The target is the RNA polymerase sigma-70 region 2 domain-containing protein of Segetibacter aerophilus.

Target sequence: MTKSKIMRSSVEEDLLKVLLNNPSDGITELYDVYASVIYGSILKTVNDTDKASDILLEVFKEFIARVKAAQIGEETIFFCLYKIAQRIK

Starting minibinder: MSEYIKKFLKNAGKLSAEEAVRKFLEFIKSKKGVLSDEDITDILAALIKLRKIFGPEFKEYLKKLRKSQ

Predicted structure:
Amino acid sequence: MTKSKIMRSSVEEDLLKVLLNNPSDGITELYDVYASVIYGSILKTVNDTDKASDILLEVFKEFIARVKAAQIGEETIFFCLYKIAQRIK
Amino acid sequence: MSEYIKKFLKNAGKLSAEEAVRKFLEFIKSKKGVLSDEDITDILAALIKLRKIFGPEFKEYLKKLRKSQ
Repeated sequence: MTKSKIMRSSVEEDLLKVLLNNPSDGITELYDVYASVIYGSILKTVNDTDKASDILLEVFKEFIARVKAAQIGEETIFFCLYKIAQRIK
Repeated sequence: MSEYIKKFLKNAGKLSAEEAVRKFLEFIKSKKGVLSDEDITDILAALIKLRKIFGPEFKEYLKKLRKSQ
């Protein structure tokens, strides 16, 4: 798959296409799907809701920038977001 | 953030979840084409704030009203 077993699904590929072609709709859907799980991960680390919200915003901004620059590789969307969140602390 | 979004989010607590989502979607429709970095920040800030204010109702209305478009 991306590593002989798993690759990004067609649903994820479609979401990335929407993000590039209709960015406002794509951002809305991206957030709707991933925000809760990524926010929970951040909050667990920083234990401050306002700070976690600020980091969440920066995580999505960074991910969107990487998609626009074709710099996300073959990883799943979740894993990309998770790695960005770990880097921003 | 644009002044429009700052004002919208300041007053969002006075709206029902449905009204807030409708106004958000109107803003989204006004942003057709290439988005500036400020536009992206505005959209994300609105999503974060409105979901914080309205919780699950925001997600439910967002899904409902997006389907009607």

Every structure and outcome here is computed, and none is measured.

Binder Val21, in helix 2, has no steady target contact. Is binding weaker or stronger with Val21Ala?

Stronger, by prediction, and this mutant becomes the current lead. Ala21 also stays clear of the target, while binder Leu62 leaves target Thr28, so the contacts do not explain the gain.

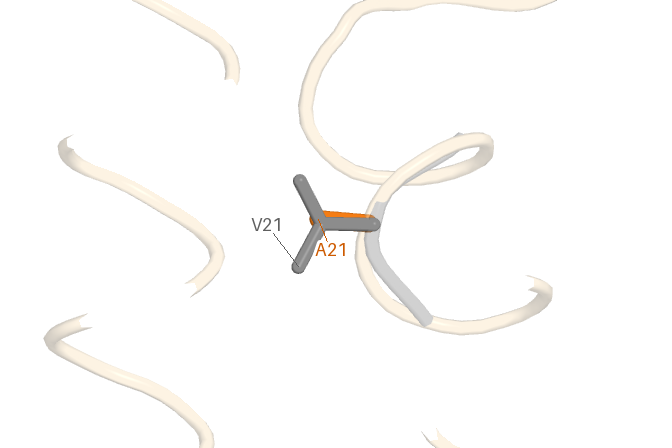
Val21Ala, with the old side chain gray and the new one orange; target residues, blue in close-ups, are too distant to appear. These views use one predicted model apiece and draw its polar contacts as dashes; only those that persist from model to model count as bonds in the text.

Should I expect Ile5Met/Phe8Leu/Leu47Asp to boost binding? Binder Ile5 and Phe8 lie outside the interface in helix 1, while Leu47, in helix 3, rests against target Thr28 and Tyr31.

No, expect a steep decline. No reliable complex emerges. Burying a charge in place of leucine is a plausible cause, though the mutations are not separated.

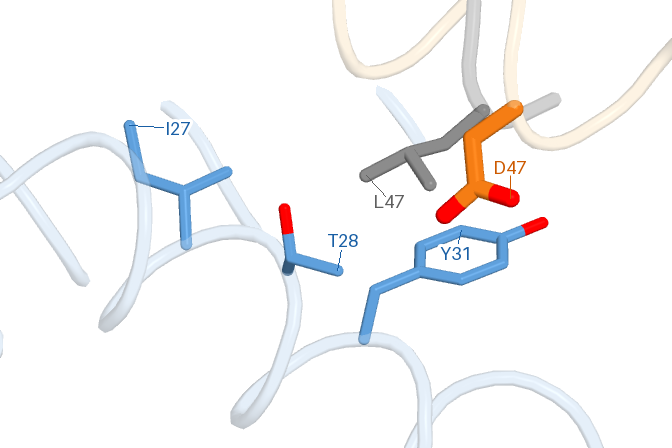
Leu47Asp with target Ile27, Thr28 and Tyr31.

Binder Ile28 (helix 2) has a backbone hydrogen bond to target Ser24, while binder Lys52 (helix 3) and Lys59 (helix 4) pair with target Asp50 and Asp32, respectively. By your best estimate, does Ile28Leu/Lys52Arg/Lys59Asn strengthen, weaken or preserve binding?

It strengthens predicted binding, giving a new current lead. Leu28 sits against target Ser24 and Thr28. Arg52 keeps the salt bridge and adds hydrogen bonds to target Thr49 and Ser53. Asn59 only grazes target Asp32, but binder Lys63 takes over that bridge, and binder Arg66 pairs with target Asp25. Arginine's ability to bond several partners may help, but no single mutation can be credited.

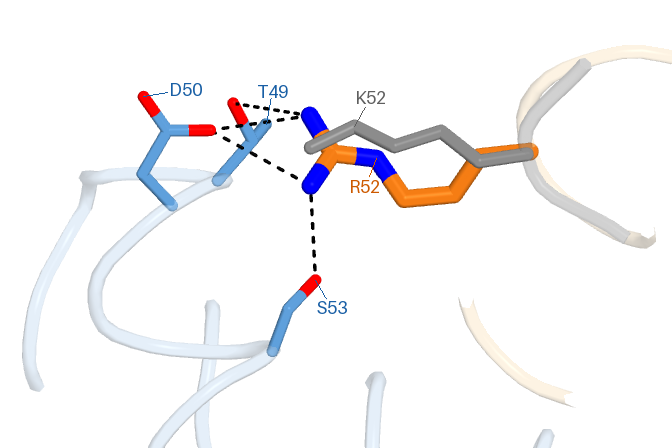
Lys52Arg with target Thr49, Asp50 and Ser53.

In the model, does Lys67Glu, at a helix 4 position with no lasting target contact, tighten or loosen the complex?

Neither; the modelled complex holds about as well, and the current lead stays. Glu67 also finds no partner, which probably makes the charge reversal harmless.

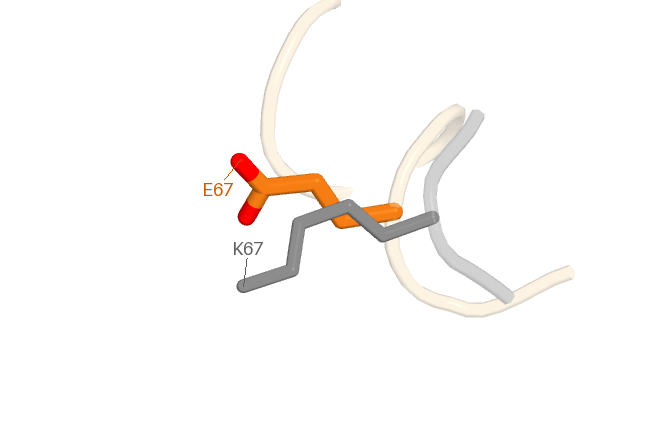
Lys67Glu, with no target residue near enough to draw.

Could you help me understand how Leu28Ala/Ala45Asn/Ile48Phe affects recognition? Binder Leu28 touches target Ser24 and Thr28; in helix 3, Ala45 grazes target Leu57 and Ile48 meets target Tyr31, Leu56 and Leu57.

Predicted recognition suffers badly. Ala28 makes only a backbone hydrogen bond to target Ser24, Asn45 skims target Leu57 and Lys61, and Phe48 keeps isoleucine's partners. Polar contacts shift elsewhere, with binder Lys63 losing its salt bridge. Lost packing at position 28 or crowding at 48 could be responsible.

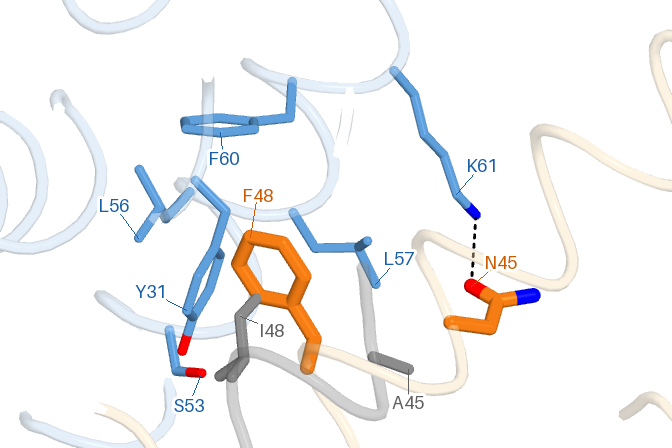
Ile48Phe and Ala45Asn with target residues including Tyr31, Leu56, Leu57 and Lys61.

Binder Leu44, in helix 3, nestles among target Ile27, Leu57, Phe60 and Lys61. Weaker or stronger with Leu44Phe?

Weaker, the model predicts. Phe44 trades target Lys61 for Ile64, and binder Leu28 loses target Ser24. The ring is hydrophobic but probably too bulky to sit as leucine does.

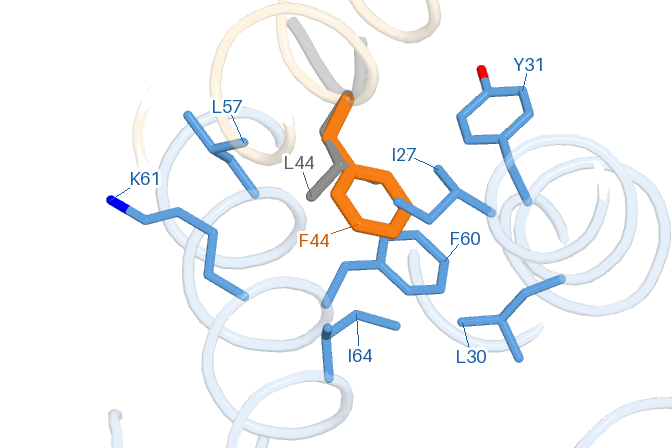
Leu44Phe amid target residues including Ile27, Leu57, Phe60, Lys61 and Ile64.

Should I expect a boost from Leu44Glu/Leu62Val/Arg66Phe? Binder Leu44 fills that hydrophobic patch; in helix 4, Leu62 brushes target Thr28, and Arg66 leans on the same threonine while pairing with target Asp25.

No, expect a large decline. The model cannot place this mutant with confidence. A carboxylate among nonpolar side chains is probably costly, and phenylalanine cannot replace arginine's salt bridge.

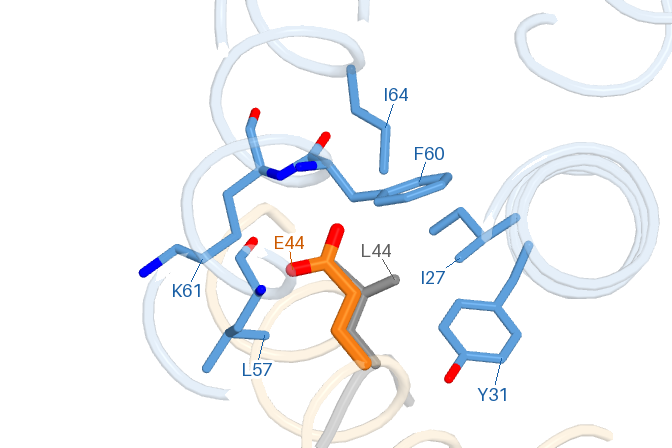
Leu44Glu laid onto the earlier design's pose, with target residues including Ile27, Leu57 and Phe60.

What is your best estimate for Ile40Phe/Leu44Val/Arg52Met? Along binder helix 3, Ile40 touches target Ile27 and Ile64, Leu44 fills its patch, and Arg52 bonds to target Thr49, Asp50 and Ser53.

Binding weakens greatly, by this computed estimate. Phe40 keeps the same partners, but Val44 reaches only target Leu57 and Phe60, and Met52 makes just glancing contacts. Thinner packing and lost polar bonds may both contribute.

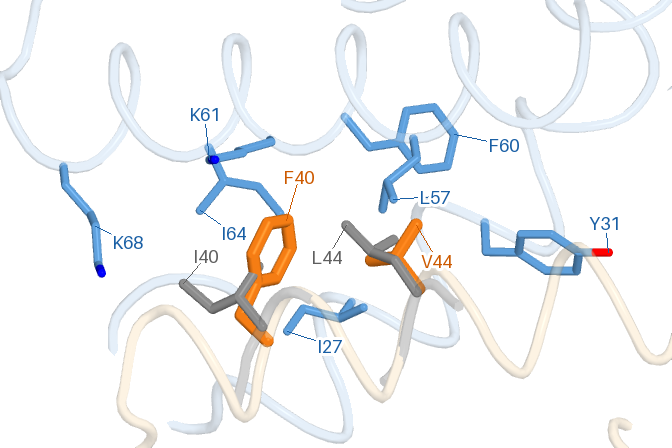
Leu44Val and Ile40Phe with target residues including Ile27, Leu57, Phe60 and Ile64.

Binder Ser16 lies in a loop outside the interface. Does Ser16Thr tighten or loosen the computed complex?

Neither; the prediction is essentially unchanged, and the current lead is kept. Thr16 does not engage the target either, so its extra methyl group presumably matters little.

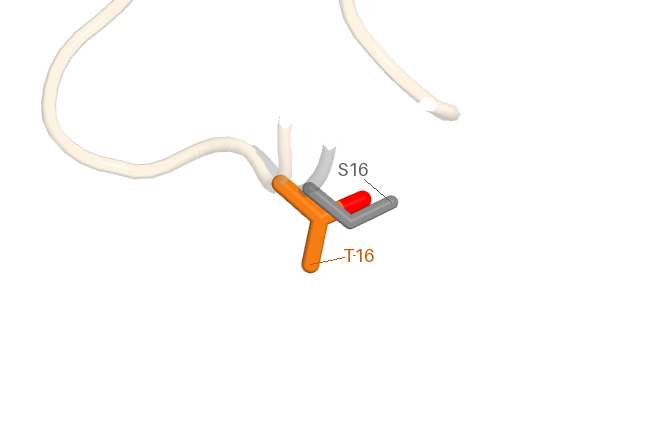
Ser16Thr, with no target residue in range.

I wonder how Leu44Gln alone affects recognition, given this leucine's contacts with target Ile27, Leu57, Phe60 and Lys61?

Recognition suffers greatly in the model. Gln44 hydrogen-bonds to target Tyr31 and the backbone of target Lys61, and still touches target Leu57, but loses target Ile27 and Phe60. The new bonds apparently cannot repay the cost of putting an amide in a hydrophobic site.

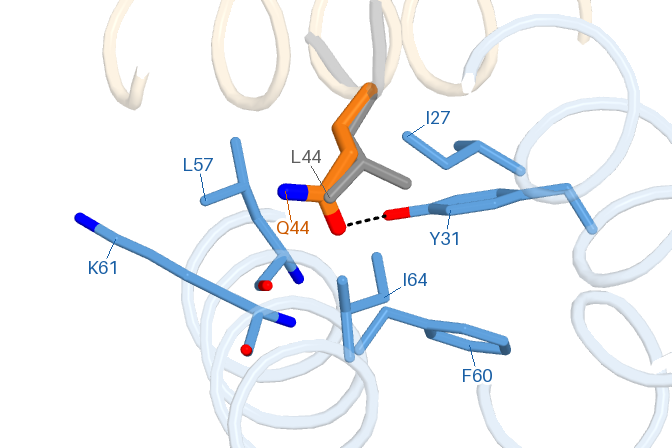
Leu44Gln with target residues including Ile27, Tyr31, Leu57, Phe60 and Lys61.

Weaker or stronger: the binder with Leu35Ile/Ala45Arg/Leu47Phe? Its loop residue Leu35 covers target Pro23 and Ser24, Ala45 grazes target Leu57, and Leu47 meets target Thr28 and Tyr31.

Weaker, by prediction. Ile35 keeps only target Pro23, although Arg45 now presses on target Leu57 and Phe47 retains its partners, adding a backbone hydrogen bond to target Tyr31. Binder Leu28 also leaves target Ser24, so poorer packing there may outweigh the additions.

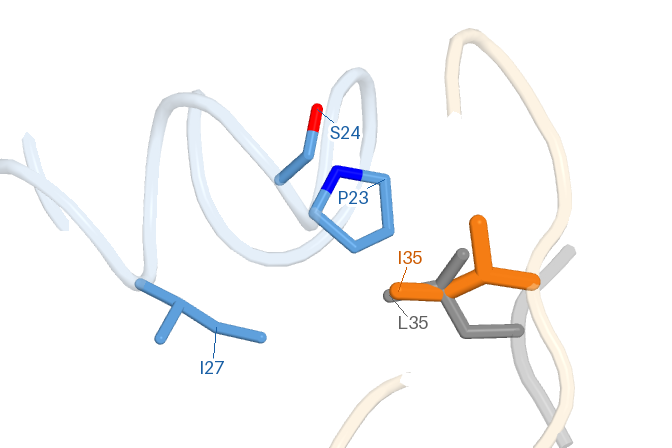
Leu35Ile with target Pro23, Ser24 and Ile27.

Is Leu47Phe/Arg52His/Arg66Lys likely to boost binding? Binder Leu47 touches target Thr28 and Tyr31, Arg52 holds target Thr49, Asp50 and Ser53, and Arg66 engages target Asp25 and Thr28.

No, expect a sharp drop. Phe47 keeps its partners, but His52 has no stable contact, and Lys66 retains the salt bridge while losing target Thr28. Histidine, shorter and mostly uncharged, is a likely contributor, though it is not tested alone.

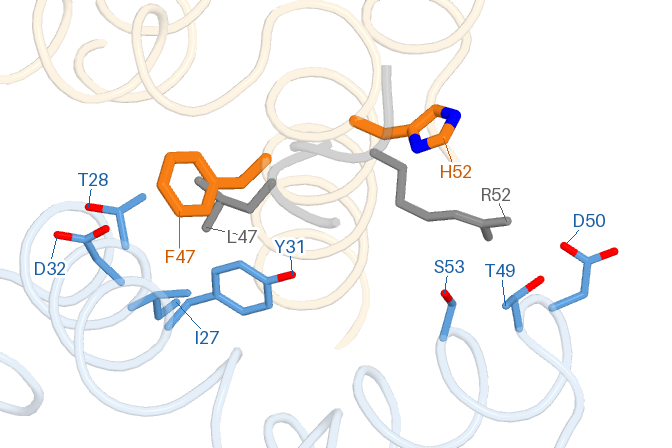
Leu47Phe and Arg52His with target residues including Thr28, Tyr31, Thr49, Asp50 and Ser53.

Would you estimate that Arg66Pro, replacing the arginine that contacts target Asp25 and Thr28, strengthens, weakens or preserves binding?

It weakens predicted binding severely. Pro66 loses both contacts, and binder Arg52 loses its hydrogen bond to target Ser53. Besides removing the charge, proline may distort helix 4, since it lacks a backbone amide hydrogen.

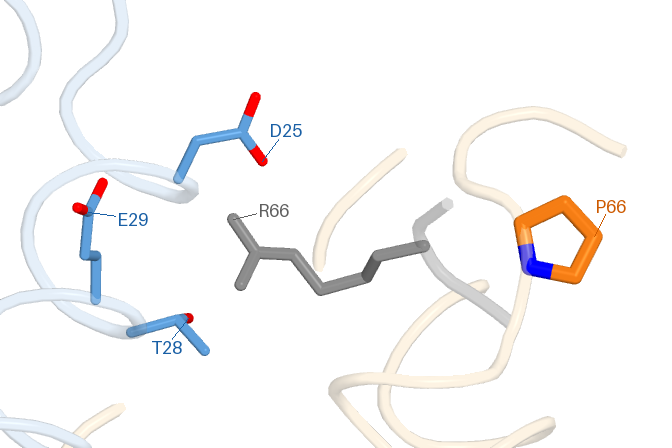
Arg66Pro with target Asp25, Thr28 and Glu29.

In the model, does Phe8Leu/Ser16Thr/Leu25Phe/Ala45Val tighten or loosen the complex? Binder Phe8, Ser16 and Leu25 (helix 2) have no steady target contact, and Ala45 only just reaches target Leu57.

It tightens the modelled complex, and this mutant becomes the current lead. Val45 settles against target Leu57, while the other new residues remain outside the interface. Binder Thr41 loses its hydrogen bond to target Lys61, which thus seems dispensable. Valine's added hydrophobic contact may explain the gain, but so may packing changes within the binder.

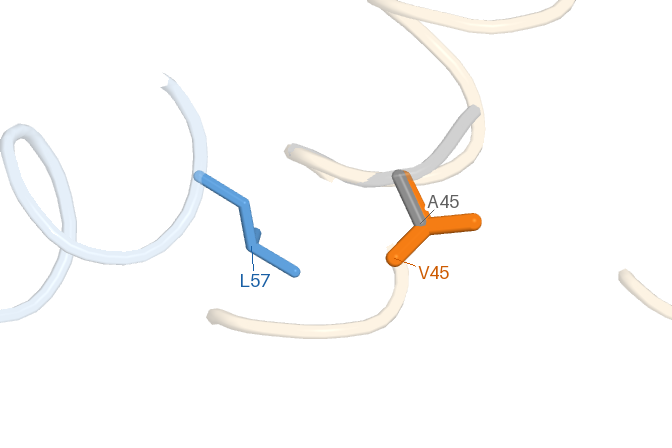
Ala45Val with target Leu57.

Can you explain what Phe24Tyr/Lys31Ile/Leu47His/Arg66Leu does to recognition? Binder Phe24 (helix 2) is outside the interface, loop residue Lys31 skims target Ser24, and Leu47 meets target Thr28 and Tyr31. Binder Arg66 now pairs with target Asp25 and Glu29 and lies against target Thr28.

Predicted recognition suffers heavily. No trustworthy arrangement is found, so new contacts cannot be read. A more polar residue at 47 and the lost charge at 66 are reasonable suspects.

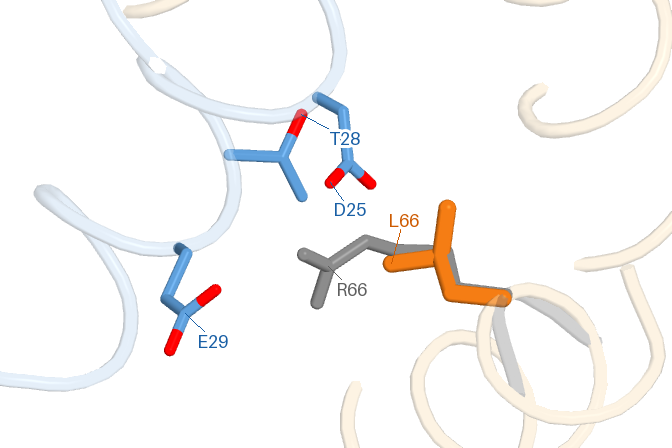
Arg66Leu laid onto the earlier design's pose, with target Asp25, Thr28 and Glu29.

Binder Leu35 still rests on target Pro23 and Ser24. Weaker or stronger with Leu35His?

Much weaker, in the prediction. His35 touches only target Pro23. Binder Leu47 also loses target Thr28, and binder Arg66 its salt bridge to target Asp25. Since isoleucine likewise loses target Ser24, leucine's shape may matter here as well as its hydrophobicity.

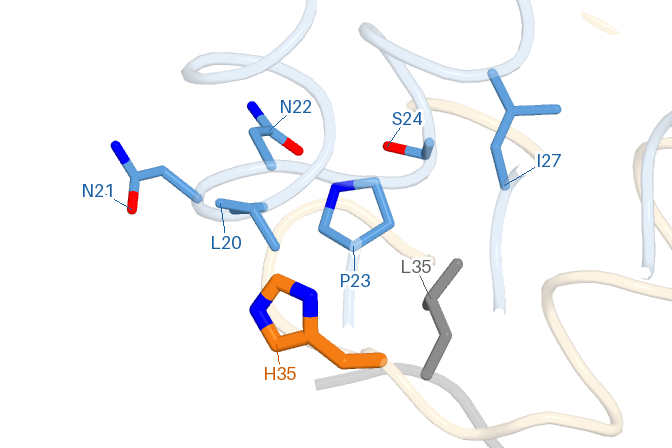
Leu35His with target residues including Pro23, Ser24 and Ile27.

Which design comes out best overall?

The one carrying Phe8Leu/Ser16Thr/Val21Ala/Leu25Phe/Ile28Leu/Ala45Val/Lys52Arg/Lys59Asn. It is predicted to be far better than the starting binder, with a confidently modelled interface.

Its sequence: MSEYIKKLLKNAGKLTAEEAARKFFEFLKSKKGVLSDEDITDILVALIKLRRIFGPEFNEYLKKLRKSQ

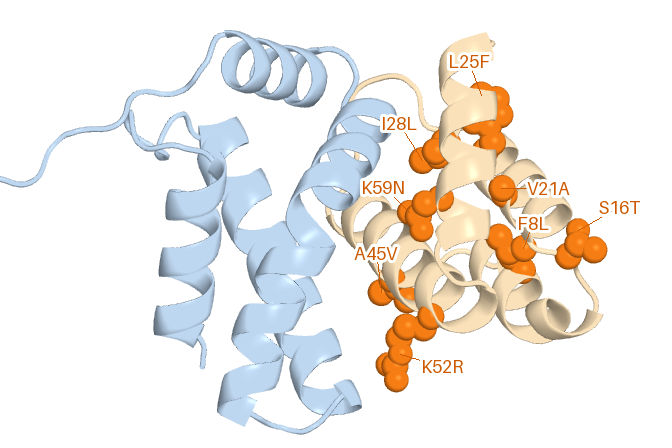
The whole final complex, with the target pale blue, the binder pale orange and side chains that differ from the start as orange spheres.

What does this target want from a binder?

The predictions favor an aliphatic face on binder helix 3, made of Ile40, Ile43, Leu44, Val45, Leu47 and Ile48, covering target Ile27, Tyr31, Leu56, Leu57, Phe60 and Ile64. Beside it, binder Leu28 meets target Thr28, and binder Leu35 covers target Pro23 and Ser24. Around this core they favor long, positive side chains: binder Arg52 for target Asp50 and Ser53, binder Lys63 for target Asp32, and binder Arg66 for target Asp25 and Glu29.

Single mutations argue most directly against a polar or bulky aromatic residue at binder position 44, histidine at 35 and proline at 66. Combined mutations suggest, less firmly, avoiding polar residues at 47, shrinking 28 or 44, and replacing Arg52. Overall, the predictions favor snug hydrophobic packing at the center, with salt bridges and hydrogen bonds kept to the rim.